The target was a DUF5753 domain-containing protein from Streptomyces albidoflavus. Its site combined largely hydrophobic strands with neighboring loops and arginine-bearing helices, and the starting binder was a 76-residue minibinder.

Target sequence: MRLGVPGLLQTEAYARELLRTWRPGDEGWSETQVILRRKRQARLFSDDPPMLSVLVDEAALTRQIGTPEVMRTQLEFVLGMVDTPTCEIQMVPASLGAHGLLGGTLILMTTPRGQTYAYEEAISTGTLVEAPERLQHLGRHWDRLWGRSLSPMETARYLKNALEALP

Starting binder: PPPLRVRLVYFDSDDPPPEPDPNPDPNDPAFIRVDEDGDIIIVVDEDGEANVVIIDPEGSIYLEVFTEEELAEFLR

Predicted starting complex, target first:
Amino acid sequence: MRLGVPGLLQTEAYARELLRTWRPGDEGWSETQVILRRKRQARLFSDDPPMLSVLVDEAALTRQIGTPEVMRTQLEFVLGMVDTPTCEIQMVPASLGAHGLLGGTLILMTTPRGQTYAYEEAISTGTLVEAPERLQHLGRHWDRLWGRSLSPMETARYLKNALEALP
Amino acid sequence: PPPLRVRLVYFDSDDPPPEPDPNPDPNDPAFIRVDEDGDIIIVVDEDGEANVVIIDPEGSIYLEVFTEEELAEFLR
Repeated sequence: MRLGVPGLLQTEAYARELLRTWRPGDEGWSETQVILRRKRQARLFSDDPPMLSVLVDEAALTRQIGTPEVMRTQLEFVLGMVDTPTCEIQMVPASLGAHGLLGGTLILMTTPRGQTYAYEEAISTGTLVEAPERLQHLGRHWDRLWGRSLSPMETARYLKNALEALP
Repeated sequence: PPPLRVRLVYFDSDDPPPEPDPNPDPNDPAFIRVDEDGDIIIVVDEDGEANVVIIDPEGSIYLEVFTEEELAEFLR
């Protein structure tokens, strides 16, 4: 279940609401998971953050999680990450329709020494990809989707409008 | 040295994350496994530091960097 904003970009309050939906009534578990998610986010604000480019679909930004105040702080956090020295976020608009990346998450990784890997989710299987021709194929699909999505400026505009529309 | 570069596509979905394809070679410098909590762990090992991608059972994605000692403890 991949509801809402990616965990890397979740505020504590937003994450707590999602976790409560997943296991209603188990507050001990939910608080443990919130702490773990915060710990796992620490790299973004460390001395050695990754260079991060994120495509997030429109549905993830519009799905109502918790109260309007929970959504407000979550969208404000994403807005603050849209265009930083180490992070760019682009929204994939619902109007784009079909695209070449089916089945879910794609993670393309380039190490400091220039080695490239990917994790590709298909309908039934997630696969660690190391083959150069497949990696080049996935990279071309990423580039195409990135170029067809909202720019960081347009994404920021969308988020500001969404924030203004909250009750 | 240049930082780890990550390009991520994330789609909002009701569907659970798919099962990872098993990786039988523990000596491969990059590998994937599932831990006791159901987290998918992708390890990209380099020169005394390992870059790790964690995908939890809900499909949320996290990035870590570990020394060899920290990685060994994490994978226990």

All structures and outcomes here came from computational prediction, not measurement, and real binding may differ.

## Mutant 1: I61V

I61V, in the binder's fifth strand, was computed to be favorable and gave the first new lead. Ile61 had packed against target Thr105 and Ile107 and made a backbone hydrogen bond with Leu8. Valine kept only the Ile107 contact, but binder Ile55 now reached Ile107 too, suggesting that the smaller side chain let its neighbor settle closer.

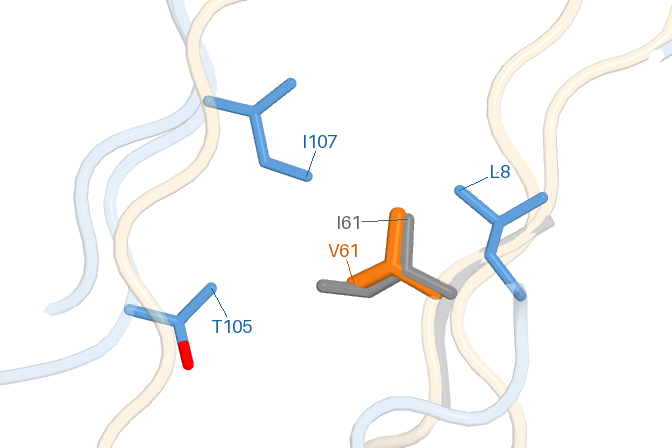
I61V beside target Leu8, Thr105 and Ile107, with the old side chain gray, the new one orange and target residues blue. Dashes in these pictures mark polar contacts in a single prediction; a bond that most other predictions lack is treated as absent in the text.

## Mutant 2: R7V and F11Y

Combining R7V in the first strand with F11Y in the following loop gave a much poorer predicted binder, with no reliable pose. Arg7 had packed against target Leu108 and Trp142 and formed a salt bridge with Asp143, while Phe11 lay against Asp57, His99 and Gly104. Valine lacks arginine's reach and charge, and tyrosine adds a polar hydroxyl, so either could have been responsible.

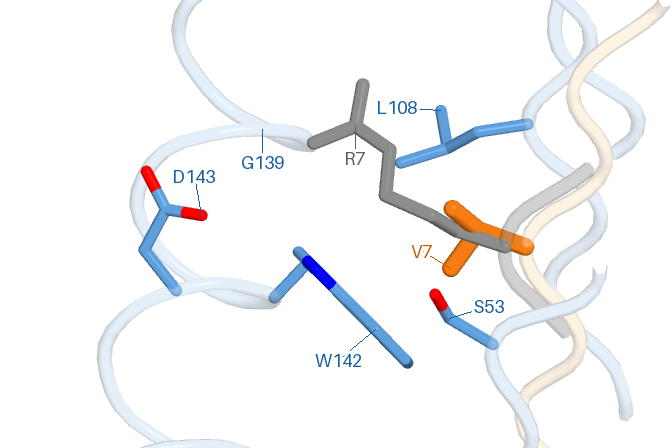
R7V near target Leu108, Trp142 and Asp143.

## Mutant 3: I42V and E58R

The third-strand mutation I42V and the loop mutation E58R were together computed to be unfavorable. Val42 only grazed target Tyr119, against which isoleucine had packed. Arg58 still touched target Trp22 but lost glutamate's hydrogen bonds to Trp22 and Arg2 and its salt bridge with Arg37. Looser packing and charge repulsion may both have contributed.

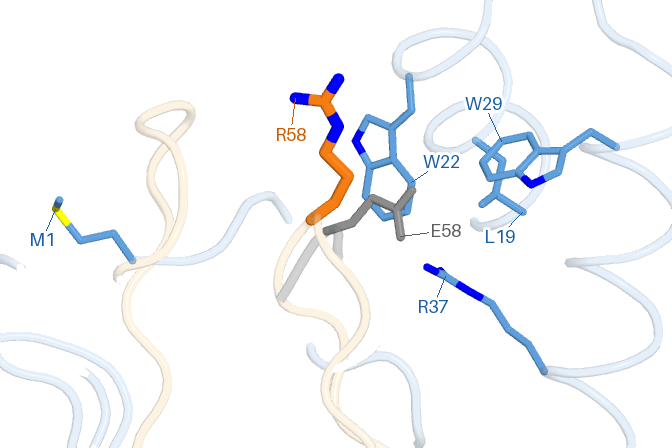
E58R near target Trp22 and Arg37.

## Mutant 4: L8M and E64R

With L8M in the first strand and E64R in the fifth, the mutant was a far poorer predicted binder and could not be placed confidently. Binder Leu8 had paired with the target backbone at Ser53 and Leu55 and packed against Val54 and Ile107. Glu64 had hydrogen-bonded through its backbone to target Arg43. Methionine may have fitted badly, or the new arginine may have repelled Arg43.

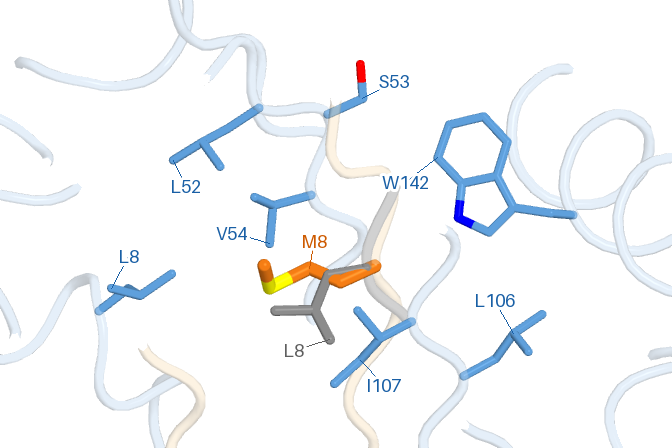
L8M among target Ser53, Val54 and Ile107.

## Mutant 5: L4F

L4F, in the loop preceding the first strand, produced a better predicted binder and was carried forward. The backbone hydrogen bond to target Met51 remained, while side-chain packing shifted from Pro50 to Met109 and Thr110. Binder Ile42 also gained contact with Met109, although Pro2 left target Pro112. The broad aromatic ring probably covered this surface more fully.

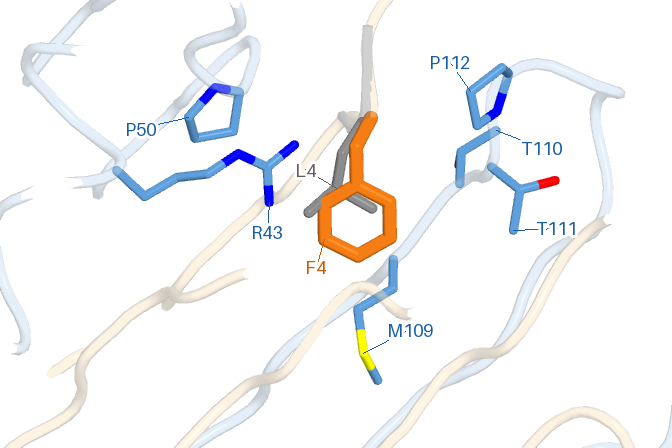
L4F near target Pro50, Met109 and Thr110.

## Mutant 6: V6I and I55S

Pairing V6I in the first strand with I55S in the fourth was computed to be strongly unfavorable, leaving the pose uncertain. Val6 had packed against target Leu52 while pairing with the backbone of Met51 and Ser53. Ile55 had covered target Ile107 and Tyr119, which a small, polar serine could hardly do. Crowding at position 6 was also possible.

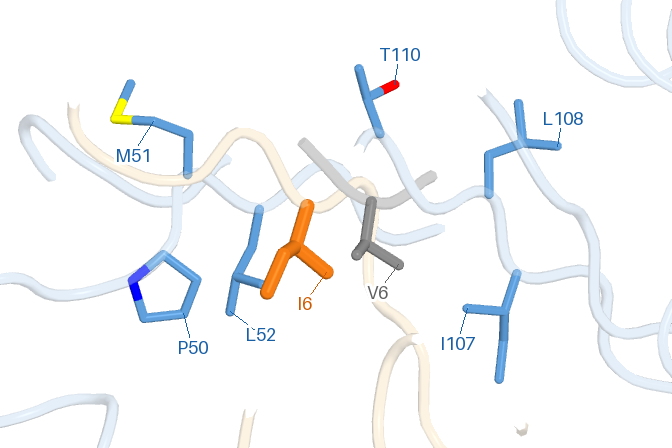
V6I near target Met51, Leu52 and Ile107.

## Mutant 7: A30F

The second-strand mutation A30F made a much poorer predicted binder. Alanine had touched target Tyr117, and phenylalanine added Leu128 and Glu130. Elsewhere, however, binder Tyr10, Asp12 and Ile42 lost their packing against target Val5, Arg63 and Met109, respectively. The ring may have gained local contacts by displacing the rest of the binder.

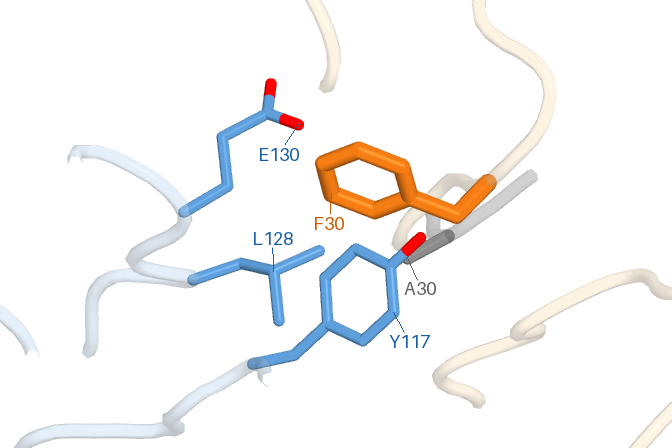
A30F beside target Tyr117, Leu128 and Glu130.

## Mutant 8: V9I and D21I

V9I in the first strand and D21I in a loop were jointly computed to be favorable, and both entered the current lead. Ile9 retained valine's contacts with target Leu55, Leu106, Trp142 and Leu145, perhaps filling this hydrophobic pocket more completely. Ile21 kept aspartate's backbone hydrogen bond to target Gly126 and added packing against Thr125 and Thr127. Neither could be credited alone.

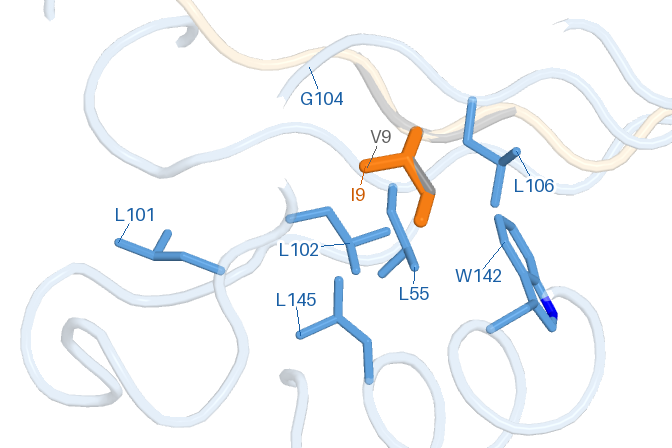
V9I among target Leu55, Leu106, Trp142 and Leu145.

## Mutant 9: I21L

I21L, at the same loop position, left predicted binding essentially unchanged, and isoleucine was retained. Leucine preserved the contacts with target Thr125 and Gly126 but not Thr127, which therefore seemed dispensable.

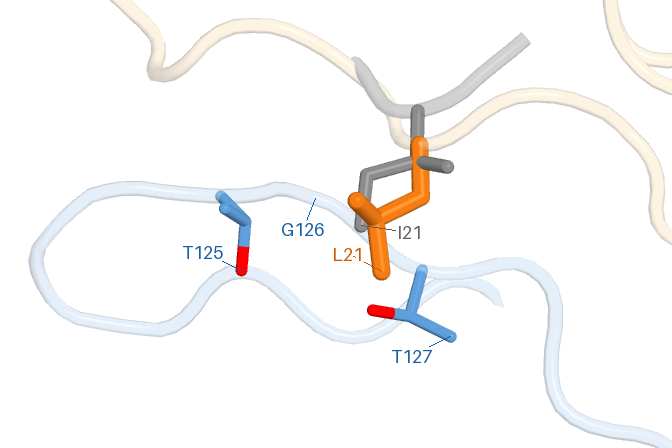
I21L beside target Thr125, Gly126 and Thr127.

## Mutant 10: I9L and E58D

Together, I9L and E58D were computed to be about neutral and were not adopted. Leu9 occupied the same pocket and also reached target Leu101, while binder Leu8 lost contact with target Val54. In its loop, Asp58 preserved the salt bridge to target Arg37 and added contacts with Arg2 and Trp22. Each mutation conserved the original chemistry, plausibly explaining the tolerance.

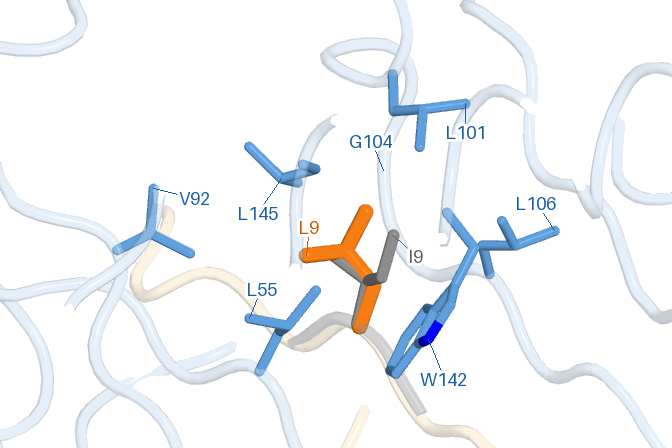
I9L among target Leu55, Leu101, Leu106, Trp142 and Leu145.

## Mutant 11: E49I

A far poorer predicted binder, lacking a dependable pose, resulted from E49I in the fourth strand. Glu49 had sat near the like-charged target Asp48, so removing its charge might have seemed helpful. The contacts did not explain this result.

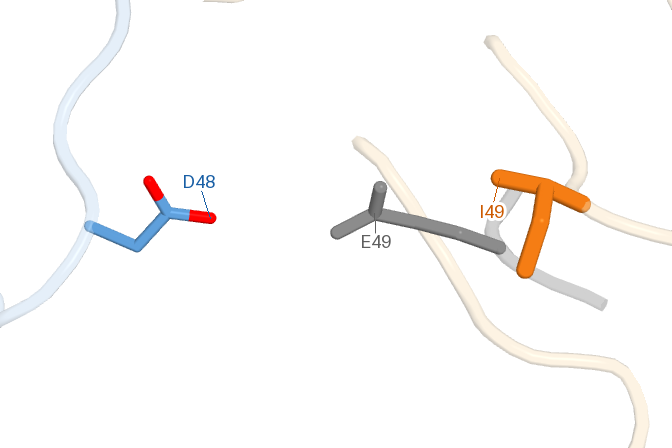
E49I near target Asp48.

## Mutant 12: D12M

The loop mutation D12M made little difference to predicted binding, and the current lead stood. Methionine gave up aspartate's salt bridge with target Arg63 and hydrogen bond to Gly4, kept the backbone bond to Asp57, and extended its packing to Arg2, Leu3 and Gly4. Added packing apparently offset the lost polar interactions.

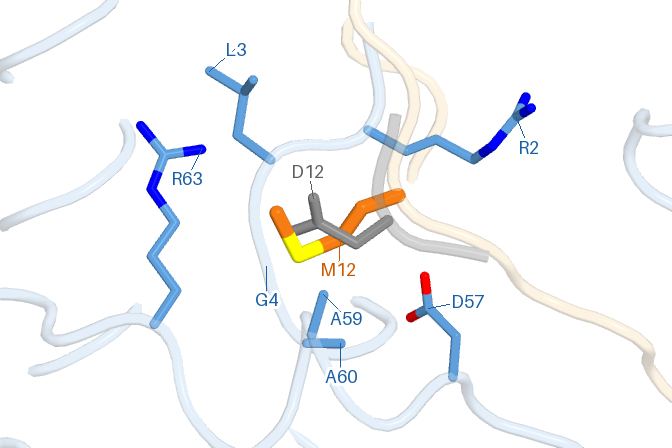
D12M among target Arg2, Leu3, Gly4, Asp57 and Arg63.

## Mutant 13: D15E and E64D

D15E in a loop and E64D in the fifth strand yielded a better predicted binder, which became the current lead. Either acid at position 15 only brushed target Met1 and Arg2. Asp64 kept the backbone hydrogen bond to target Arg43 but lost glutamate's packing against Arg40, while binder Glu58 gained a hydrogen bond to target Met1. These small shifts offered no clear explanation.

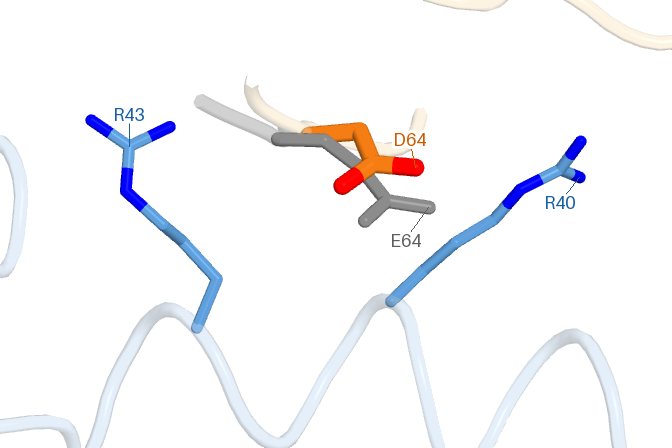
E64D near target Arg40 and Arg43.

## Mutant 14: Y62W

Y62W, in the fifth strand, was computed to be roughly neutral and was not kept. Tryptophan retained packing against target Gly7, Arg37 and Arg40 and added Leu8, but lost tyrosine's hydrogen bond to Arg37. Around target Arg43, salt bridges from binder Asp64 and Glu70 appeared as the Asn51 hydrogen bond disappeared. The gains and losses seemed to balance.

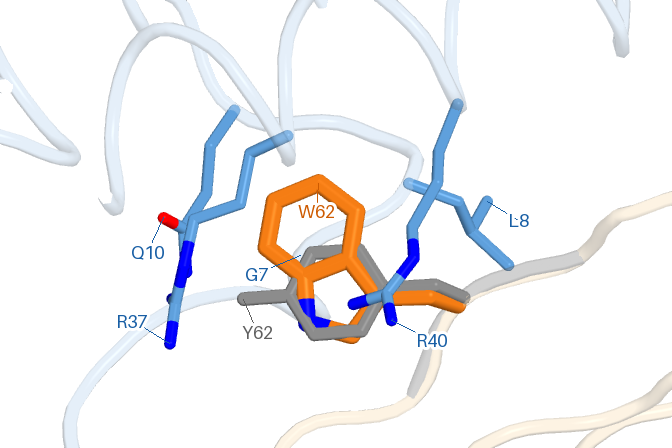
Y62W among target Gly7, Leu8, Arg37 and Arg40.

## Mutant 15: N51Y and S60D

Introducing N51Y in the fourth strand and S60D in the fifth was computed to be highly unfavorable, and no trustworthy pose emerged. Asn51 had hydrogen-bonded to target Arg43, and Ser60 to the backbone of target Gly7. A bulky ring or a new charge could have disrupted these small polar contacts.

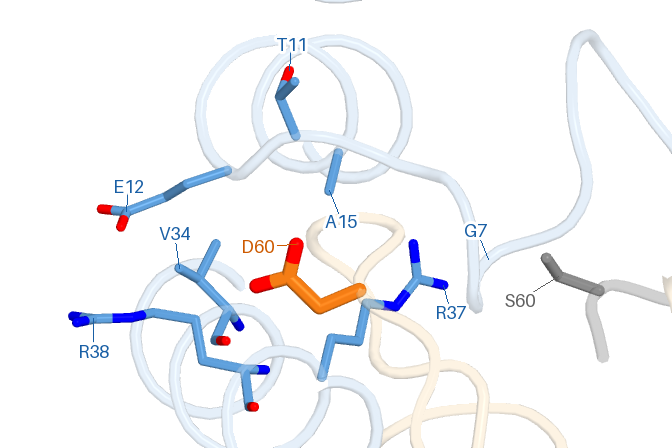
S60D, laid onto the earlier design's pose, near target Gly7, Glu12 and Arg37.

## Mutant 16: D39E

D39E, in the third strand, gave a much poorer predicted binder whose placement was uncertain. Asp39 had formed a salt bridge with target Arg40. Because glutamate keeps the charge, its extra length may have upset the local geometry.

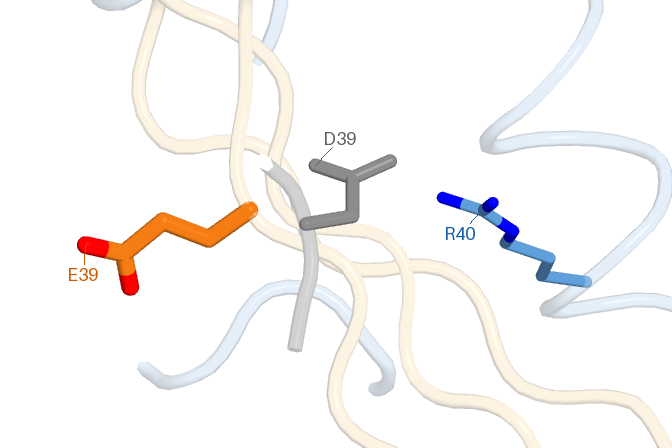
D39E, laid onto the earlier design's pose, beside target Arg40.

## Mutant 17: E19K and N51E

The loop mutation E19K combined with N51E in the fourth strand was computed to be strongly unfavorable. Lys19 kept the backbone hydrogen bond to target Gly126, and Glu51 replaced asparagine's hydrogen bond to target Arg43 with a salt bridge. However, binder Asp12, Asp14 and Glu46 lost interactions with target Gly4, Arg63 and Thr111, respectively. These scattered losses may have outweighed the new bridge.

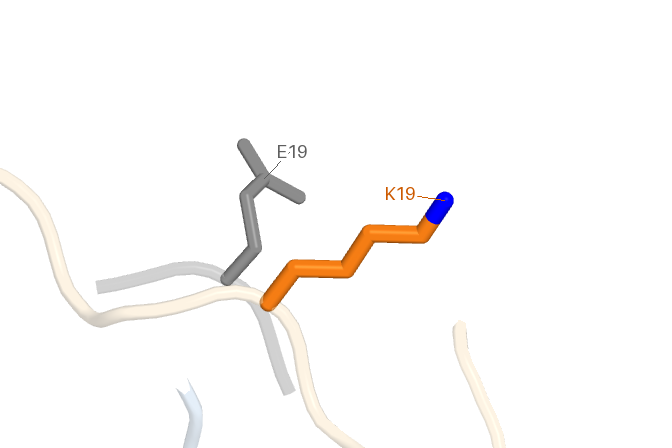
E19K, with no target residue close enough to be drawn.

## What the predictions favor

Mutant 13 was the best design overall, carrying L4F, V9I, D15E, D21I, I61V and E64D. It was a far better predicted binder than the starting design, with a confidently modelled interface.

Final binder: PPPFRVRLIYFDSDEPPPEPIPNPDPNDPAFIRVDEDGDIIIVVDEDGEANVVIIDPEGSVYLDVFTEEELAEFLR

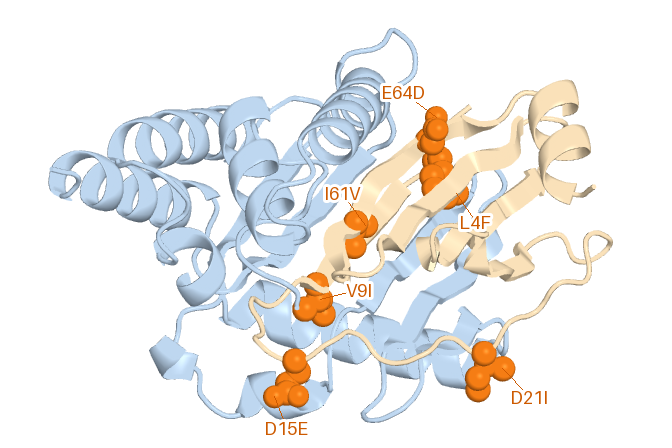
The final complex, with the target pale blue, the binder pale orange and side chains that differ from the start as orange spheres.

The predictions favored a binder whose residues 4 to 10 paired with target segments Met51 to Asp57 and Leu106 to Thr110. Along this stretch, the preferred design had phenylalanine at position 4, Val6, Arg7 and Leu8, and isoleucine or leucine at position 9 in the Trp142 pocket. Binder Ile42, Ile55 and a compact Val61 covered the hydrophobic surface of target Ile107, Met109 and Tyr119.

Around this core, the predictions favored a short acid at binder position 39 facing target Arg40, and the best design kept acids at 58 and 64 and small polar residues at 51 and 60. Binder position 12 accepted aspartate or methionine, 21 either isoleucine or leucine, and 62 tyrosine or tryptophan. The clearest mutations to avoid were a bulky ring at 30, a longer acid at 39 and isoleucine at 49. Arginine at 58 or 64, serine at 55 and replacements of Asn51 were also suspect, although each was tested only alongside another mutation.